# Designing a minibinder against a pre-tape measure chaperone

The target is a pre-tape measure chaperone protein from unclassified Dolichocephalovirinae, or possibly one domain of it.

Target sequence: MSDALNLFDIFASNKESEEHGRWVELGSGTAFKIRAFGAKVVSDLRDDLMKPYAQLVRVGSKIPEDKNEEIGLRVLAGAVIADWKNVKNAAGDIVPYTADEAYAILKALPKMANFVIQFSLEAQNFKDEAREGGVGNS

Starting minibinder, 89 residues: MEELLRRLREVSERELREALKDDPELLEELLEFVREMIRKFRGFIAFLPKREKKEAFRILVRVLRERLAKFGANSGEGYERLVEEVSRQ

Here is the predicted structure of the unmutated complex.
């Protein structure tokens, strides 16, 4: 076996980084820890949030559009975002990360929701070279 | 969106088979990677609003194209058509 493993190491994303998330700095000490879109915790939360709608889906009915959008934001807030630092709520208070606080922020700030989606899809963000230092583990 | 994801898989697999005809073990690994990534993506976008689904699809195309280009699977033509089509929807 030659150096074929080098290609797999370079190509394959770091599963630990994808599942735990990577820190991204937004300035002024504000940071978000974001998981990859394919992380197991992301799919698990989506499945949990879908349970109340299982009967509608089985009979081929559509989920109301406002509930569908809420599920999407809840998945982003509670699973794609894993943590944050120095985030203020709408009243200007620094608040610790919770899924509910993140949902409120993403609902109020659609461009922030888009950024979270975009970051979670870009495999480069979860490679070993993007994981530098220990910040990504907190 | 299902049709676009099917076409993305087909474009990616065609490029990989052509580029890696001499390396069947690596080919199989990359085919599985493409299939798994699309499967996970489908679940992820199911509940996103339509505009965000379109943006996410464009990103997925870019990510797959960039990732697979490292193995010579990068014609660009099939991927460009997919990006143009999602923009028209």
């Amino acid at each position: 076996m030659s150096d074929a493993l080098n290609l797999f190491d370079i190509f394959a994303s770091n599963k630990e980084s994808e599942e735990h998330g990577r820190w991204v700095e937004l300035g002024s000490g504000t940071a978000f820890k974001i998981r990859a879109f394919g992380a197991k915790v992301v799919s698990d939360l989506r499945d949990d949030l879908m349970k109340p709608y299982a009967q509608l889906v089985r009979v081929g009915s559509k989920i109301p559009e406002d509930k569908n959008e809420e599920i999407g934001l809840r998945v982003l807030a509670g699973a794609v975002i894993a943590d944050w630092k120095n985030v203020k709520n709408a009243a200007g208070d620094i608040v610790p990360y919770t899924a509910d606080e993140a949902y409120a922020i993403l609902k109020a700030l659609p461009k922030m929701a888009n950024f979270v989606i975009q970051f979670s899809l870009e495999a480069q963000n979860f490679k070993d070279e993007a994981r530098e230092g220990g910040v990504g583990n907190s | 969106m299902e049709e676009l994801l099917r076409r993305l898989r087909e474009v990616s697999e065609r490029e990989l088979r052509e580029a890696l005809k001499d390396d069947p073990e690596l080919l199989e690994e990359l085919l599985e990677f493409v299939r798994e990534m699309i499967r996970k993506f489908r679940g992820f976008i199911a509940f996103l609003p339509k505009r965000e689904k379109k943006e996410a699809f464009r990103i997925l195309v870019r990510v797959l194209r960039e990732r697979l280009a490292k193995f010579g699977a990068n014609s660009g033509e099939g991927y460009e058509r997919l990006v143009e089509e999602v923009s028209r929807q």

The site is mostly helical. The target presents hydrophobic residues, including Leu7, Phe11, Phe37, Leu76, Ile117 and Leu121, alongside polar ones such as Arg46, Asn68 and Asn114. The binder meets them with helices 2 and 3 and the connecting loop.

All structures and binding effects here are computed, and only experiments could confirm them. Each variant is made from, and compared with, the best design so far.

## 1. M37R

Problem: What happens when arginine replaces Met37 in binder helix 2?

Solution: M37R is computed to be favorable and is carried forward. Both side chains rest against target Phe37, so that contact does not explain the gain.

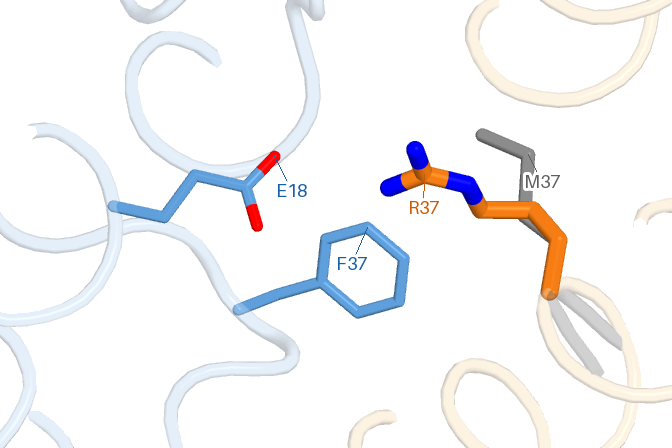
M37R near target Glu18 and Phe37, with the old side chain gray, the new one orange and target residues blue. Dashes in these pictures mark polar contacts in a single prediction; the text follows the consensus of the predictions, so the two can differ.

## 2. V63L

Problem: How does leucine fare in place of Val63 in binder helix 3?

Solution: V63L is much less likely to bind, by the model, and is dropped. Either residue touches target Ala123, while binder Ala56 and Arg67 gain contacts with target Leu121 and Ile10, respectively. These additions leave the penalty unexplained.

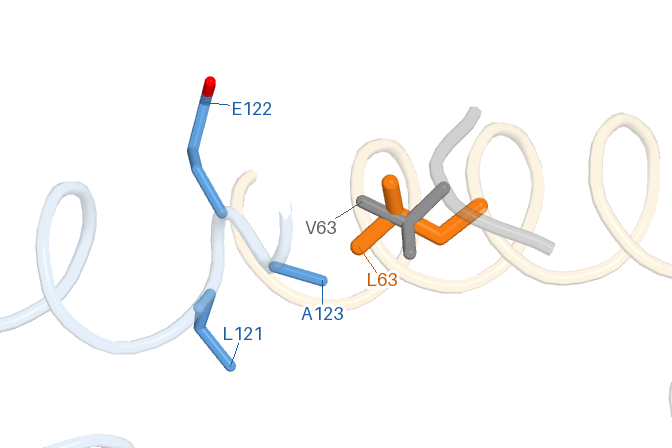
V63L beside target Leu121, Glu122 and Ala123.

## 3. L26E and L48K

Problem: What follows from placing charges at binder Leu26, in helix 2, and Leu48, in the loop?

Solution: Together, L26E and L48K are computed to be strongly unfavorable. The leucines, which stay, contact target Leu7 and Ile117, respectively, whereas the variant cannot be placed reliably. Burying charge against hydrophobic residues is probably costly, but either substitution could be responsible.

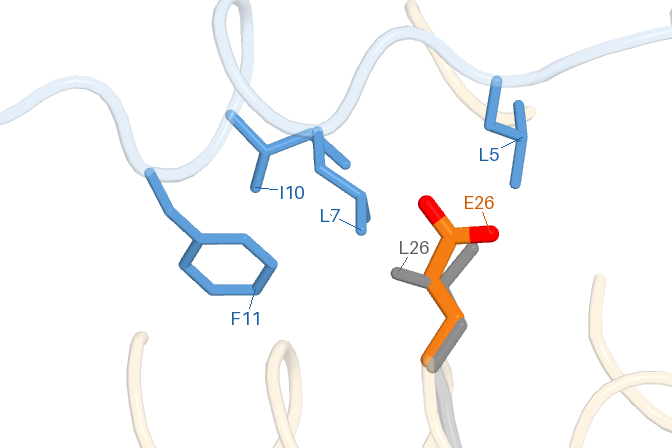
L26E, overlaid on the earlier design's pose, with target Leu5, Leu7, Ile10 and Phe11.

## 4. E52L

Problem: What does exchanging Glu52 for leucine do in binder helix 3?

Solution: By the model, E52L makes binding less likely, so Glu52 remains. Both residues touch target Asn114 and Ile117. Elsewhere, contacts appear with target Val42, Arg46 and Gly72, and disappear with Ala123. A polar side chain may suit the surroundings of Asn114, though the contacts do not settle this.

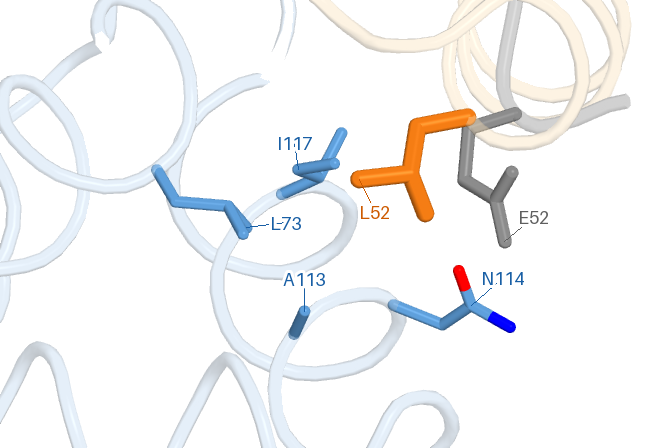
E52L among target Leu73, Ala113, Asn114 and Ile117.

## 5. F41L

Problem: How does leucine compare with Phe41 in binder helix 2?

Solution: F41L is computed to be very unfavorable and is discarded. Phenylalanine spans target Phe37 and Leu121, while leucine reaches only Phe37. The larger ring apparently bridges these two hydrophobic parts of the site.

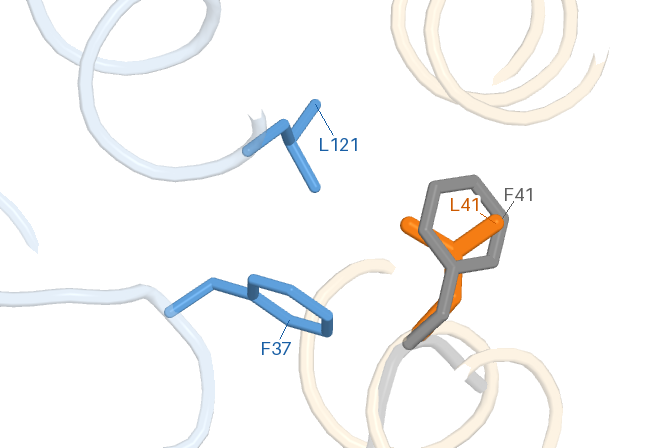
F41L with target Phe37 and Leu121.

## 6. F44N and A56L

Problem: What if binder Phe44 in helix 2 becomes asparagine and Ala56 in helix 3 becomes leucine?

Solution: With F44N and A56L, modelled binding is far less likely, and neither is kept. Phe44 nestles among target Phe37, Leu76, Ile117 and Leu121, and Ala56 grazes Leu121. The variant finds no dependable placement. Lost hydrophobic packing, crowding or both could account for this.

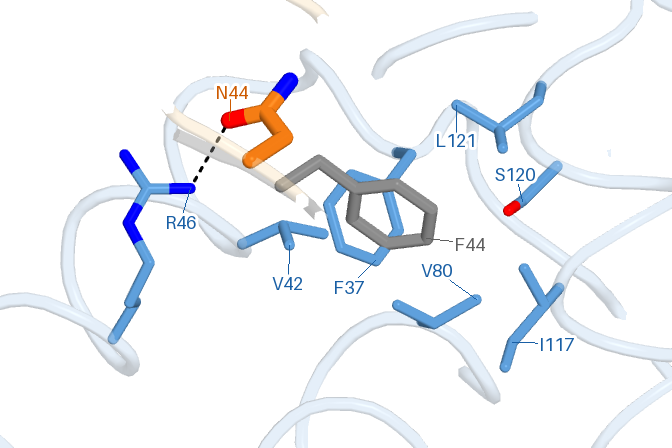
F44N amid target residues including Phe37, Val42, Ile117 and Leu121.

## 7. K40N

Problem: What is the effect of asparagine at Lys40 in binder helix 2?

Solution: K40N is computed to be unfavorable, so lysine stays. Each lies against target Gly38. Lysine's length or charge may matter, but the contacts show no cause.

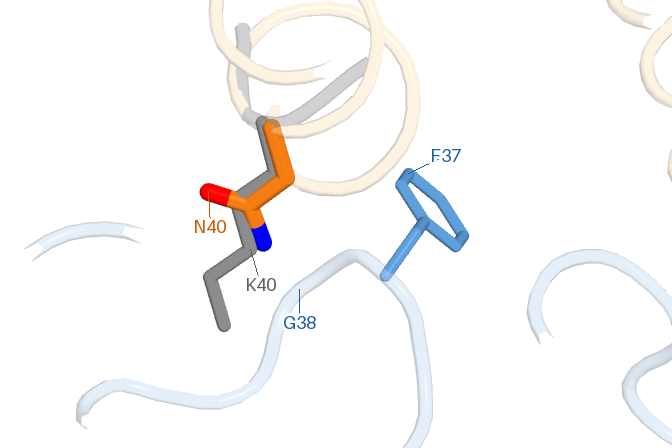
K40N next to target Phe37 and Gly38.

## 8. F47I

Problem: What happens when Phe47 in the binder loop becomes isoleucine?

Solution: F47I leaves predicted binding about the same and is not adopted. Isoleucine retains contact with target Arg46 and Gly72, gives up Met50, Asn68 and Ile71, and picks up Val75. The phenyl ring itself seems dispensable here.

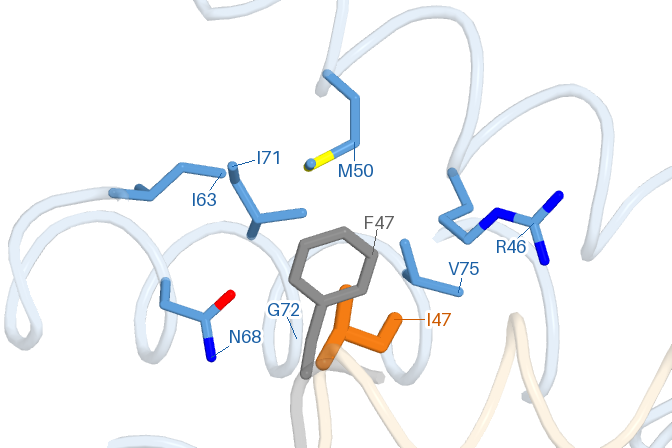
F47I with target residues including Arg46, Met50, Gly72 and Val75.

## 9. F47H

Problem: How does histidine fare at that same loop position?

Solution: F47H is much more likely to bind, by the model, and becomes the best design so far. Histidine preserves the packing against target Arg46, Met50, Asn68, Ile71 and Gly72 while adding hydrogen bonds to Arg46 and Asn68. The backbone of binder Gly43 also gains a hydrogen bond to Arg46. A flat, polar ring plausibly fills the space while satisfying neighbors that phenylalanine can only touch.

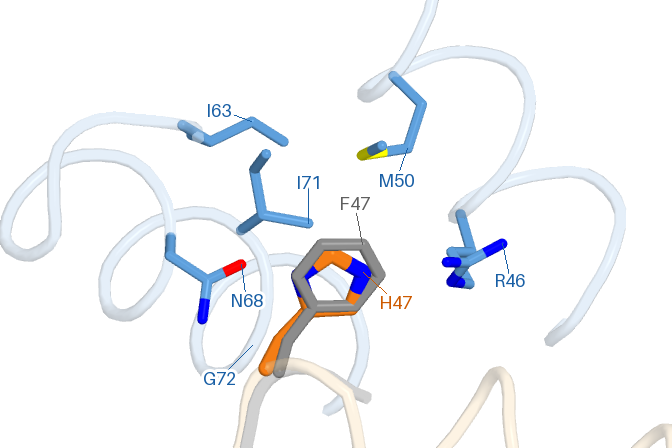
F47H with target residues including Arg46, Met50, Asn68 and Ile71.

## 10. L48F and E84D

Problem: What comes of pairing phenylalanine at binder loop position 48 with aspartate at position 84 in helix 4?

Solution: The combination of L48F and E84D is computed to be favorable, and both are carried forward. Leu48 touches target Ile117, whereas Phe48 also covers Gly72 and Leu76. Binder Phe44 trades target Ile117 for Val42 and Val80. Position 84 has no lasting target contact in either form, so fuller loop packing is a plausible explanation, although neither substitution is tested alone.

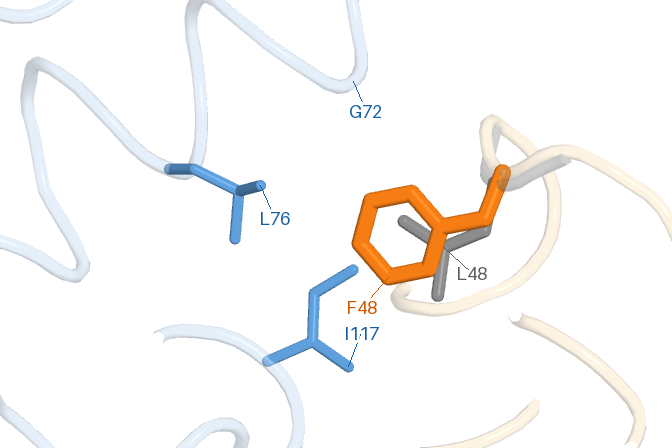
L48F beside target Gly72, Leu76 and Ile117.

## 11. F48H

Problem: What does histidine do in place of the binder loop's Phe48?

Solution: F48H makes binding far less likely in the model, and Phe48 stays. Where phenylalanine covers target Gly72, Leu76 and Ile117, the histidine variant yields no trustworthy arrangement. Unlike the surroundings of binder His47, this patch offers no polar side chains, which probably makes histidine costly to bury.

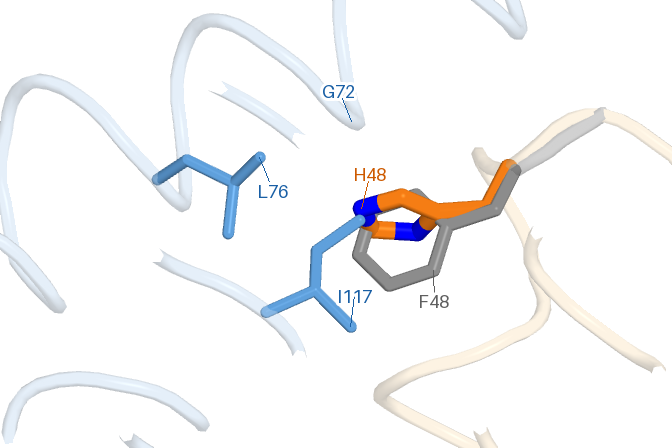
F48H, overlaid on the earlier design's pose, with target Gly72, Leu76 and Ile117.

## 12. G43D and P49S

Problem: What if binder Gly43 in helix 2 becomes aspartate and loop residue Pro49 becomes serine?

Solution: G43D with P49S is computed to be roughly neutral, and neither is retained. Asp43 keeps the backbone hydrogen bond to target Arg46 and adds packing and a salt bridge there. Neither residue at 49 steadily contacts the target. Binder His47 gains a hydrogen bond to the target Asn68 backbone, while binder Glu52 loses target Asn114. An added salt bridge evidently need not bring a net gain.

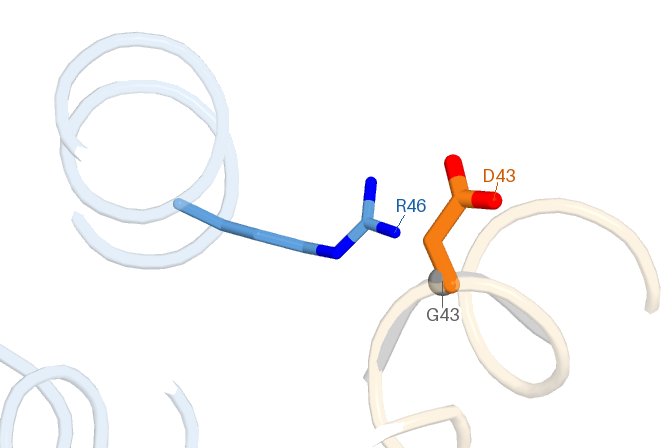
G43D alongside target Arg46.

## 13. E29K

Problem: What results from reversing the charge of Glu29 in binder helix 2?

Solution: E29K is about as likely to bind, by the model, so Glu29 remains. Glutamate leans on target Leu7, whereas lysine finds no consistent partner, suggesting that this contact contributes little.

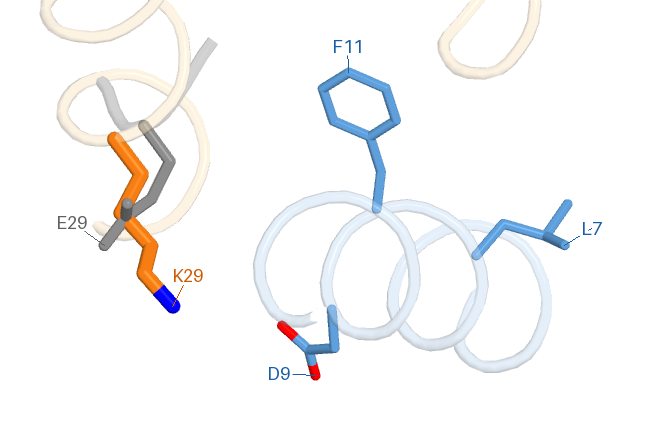
E29K near target Leu7, Asp9 and Phe11.

## 14. K50P

Problem: How does proline behave in place of Lys50, at the start of binder helix 3?

Solution: K50P has little computed effect and is set aside. Neither residue steadily engages the target, and a helix's first turn often tolerates proline. Binder Asp23 no longer sits near the like-charged target Asp3, without evident benefit.

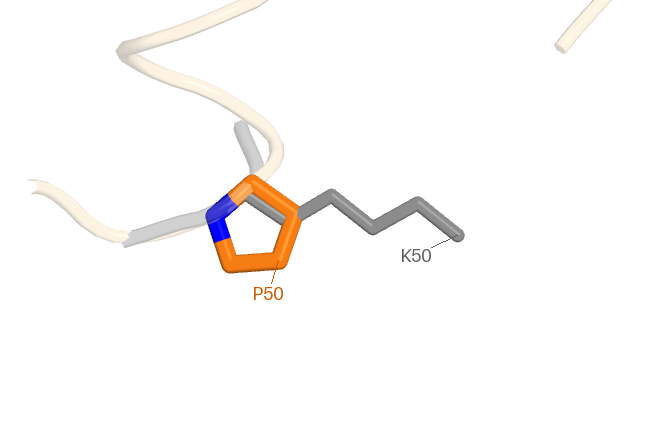
K50P, with no target residue close enough to draw.

## 15. E52L and K70R

Problem: What happens when binder helix 3 takes leucine at Glu52 and arginine at Lys70?

Solution: E52L plus K70R is computed to be unfavorable, and both are dropped. Leu52 keeps target Ile117 but loses Asn114, while Arg70, like lysine, sits near the positive target Lys127. Binder Arg37 loses a salt bridge to target Glu18, and binder Lys40 a hydrogen bond to the target Gly38 backbone. New packing between binder Pro49 and target Glu69 apparently does not compensate. The result echoes E52L alone, leaving the role of K70R uncertain.

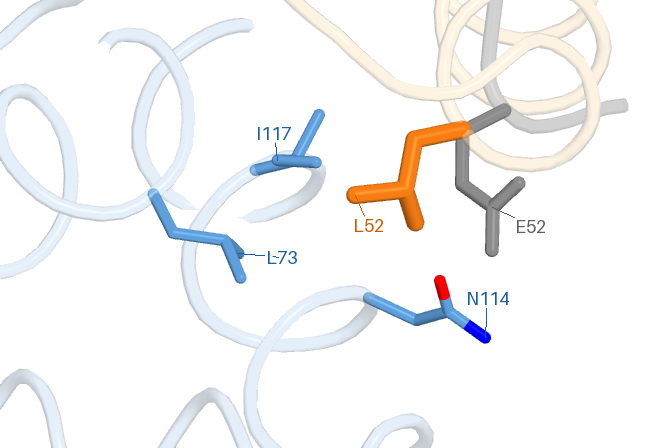
E52L with target Leu73, Asn114 and Ile117.

## 16. R67F

Problem: How does phenylalanine compare with Arg67 in binder helix 3?

Solution: Predicted binding is essentially unchanged by R67F, so arginine stays. A hydrogen bond to the backbone of target Ile10 gives way to packing against Phe11, perhaps an even exchange.

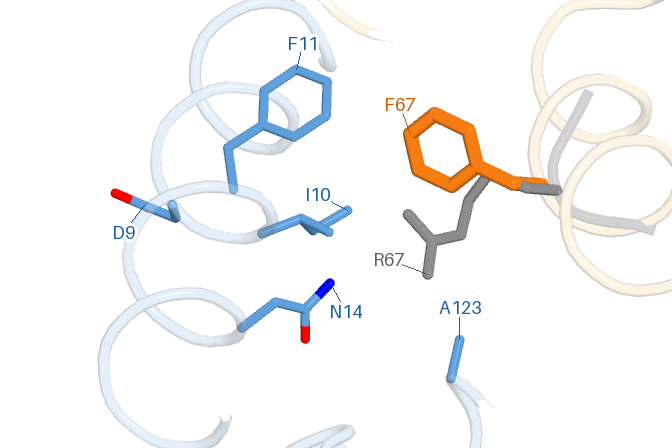
R67F near target residues including Ile10, Phe11 and Asn14.

## 17. H47M

Problem: What follows when methionine replaces His47 in the binder loop?

Solution: H47M is less likely to bind, by the model, and is not kept. Methionine retains target Arg46, Ile71 and Gly72 and adds Val75, but loses Met50 and Asn68. The missing hydrogen bonds to Arg46 and Asn68 are a likely cause, consistent with histidine's advantage over phenylalanine.

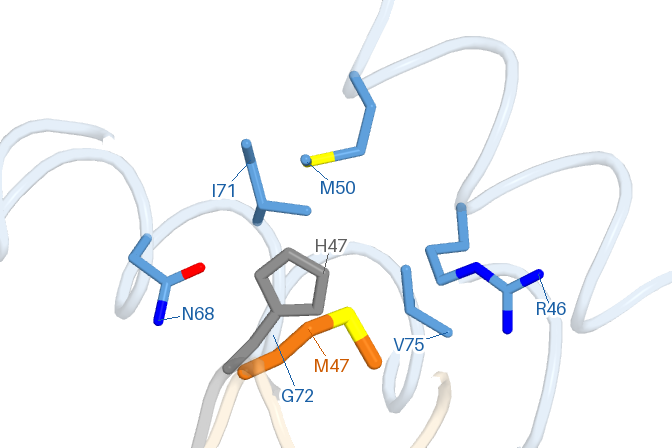
H47M among target residues including Arg46, Asn68, Ile71 and Val75.

## 18. A56V

Problem: What does valine do in place of Ala56 in binder helix 3?

Solution: A56V is computed to be strongly unfavorable, and alanine remains. Alanine only brushes target Ile117 and Leu121, while valine presses against both. Binder Phe44 loses target Val42, and binder His47 loses target Met50, though it gains a hydrogen bond to the Asn68 backbone. The branched side chain may wedge the surfaces apart, and valine also suits helices less well.

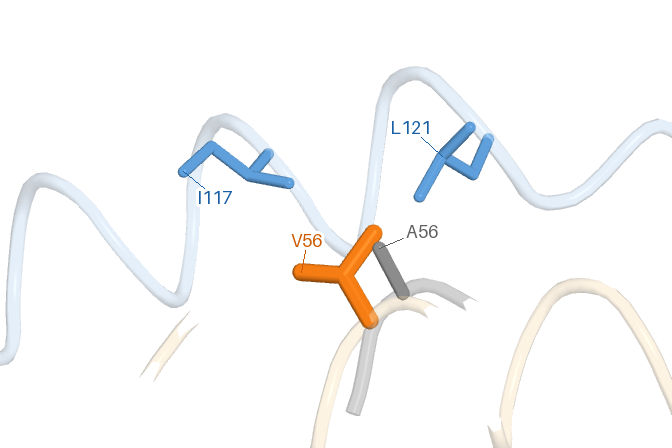
A56V facing target Ile117 and Leu121.

## 19. F44W

Problem: How does tryptophan fare at Phe44 in binder helix 2?

Solution: By the model, F44W is much less likely to bind, and Phe44 stays. Tryptophan keeps target Phe37, Leu76 and Leu121 but exchanges Val42 and Val80 for Ile117. Although binder His47 gains a hydrogen bond to the target Asn68 backbone, the bulkier ring seems to fit its pocket poorly.

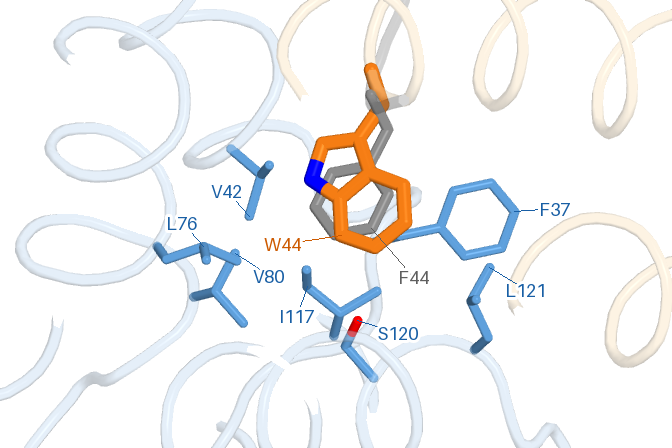
F44W amid target residues including Phe37, Val42, Val80 and Ile117.

## The final design

The overall best is variant 10, carrying M37R, F47H, L48F and E84D. By the model, it is far more likely to bind than the starting design, and its interface is predicted with confidence.

Final sequence: MEELLRRLREVSERELREALKDDPELLEELLEFVRERIRKFRGFIAHFPKREKKEAFRILVRVLRERLAKFGANSGEGYERLVDEVSRQ

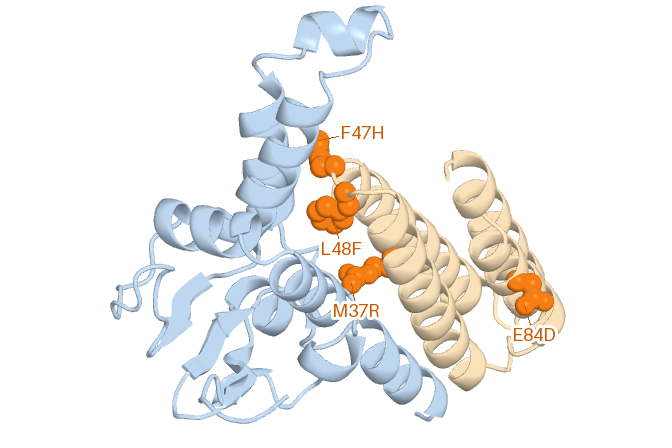
The final complex, with the target pale blue, the binder pale orange and side chains that differ from the start as orange spheres.

## What this target wants from a binder

The predictions favor a closely fitted hydrophobic center, with binder Phe41, Phe44 and Phe48 together covering target Phe37, Leu76, Ile117 and Leu121. Beside it, they prefer a small alanine at binder position 56 and histidine at 47, whose ring both packs and hydrogen-bonds with target Arg46 and Asn68. Charged side chains are favored at binder Arg37, which pairs with target Glu18 in the final model, and at binder Lys40 and Glu52. Binder positions 29, 50 and 67 tolerate the substitutions tried, as do 43 and 49 together.

In the binder, the predictions argue against shrinking Phe41, enlarging Phe44 or Ala56, placing a polar residue at 48, or exchanging His47 or Glu52 for a hydrophobic one. Extra contacts alone do not ensure better predicted binding: each side chain should match the space and polarity of the patch it faces.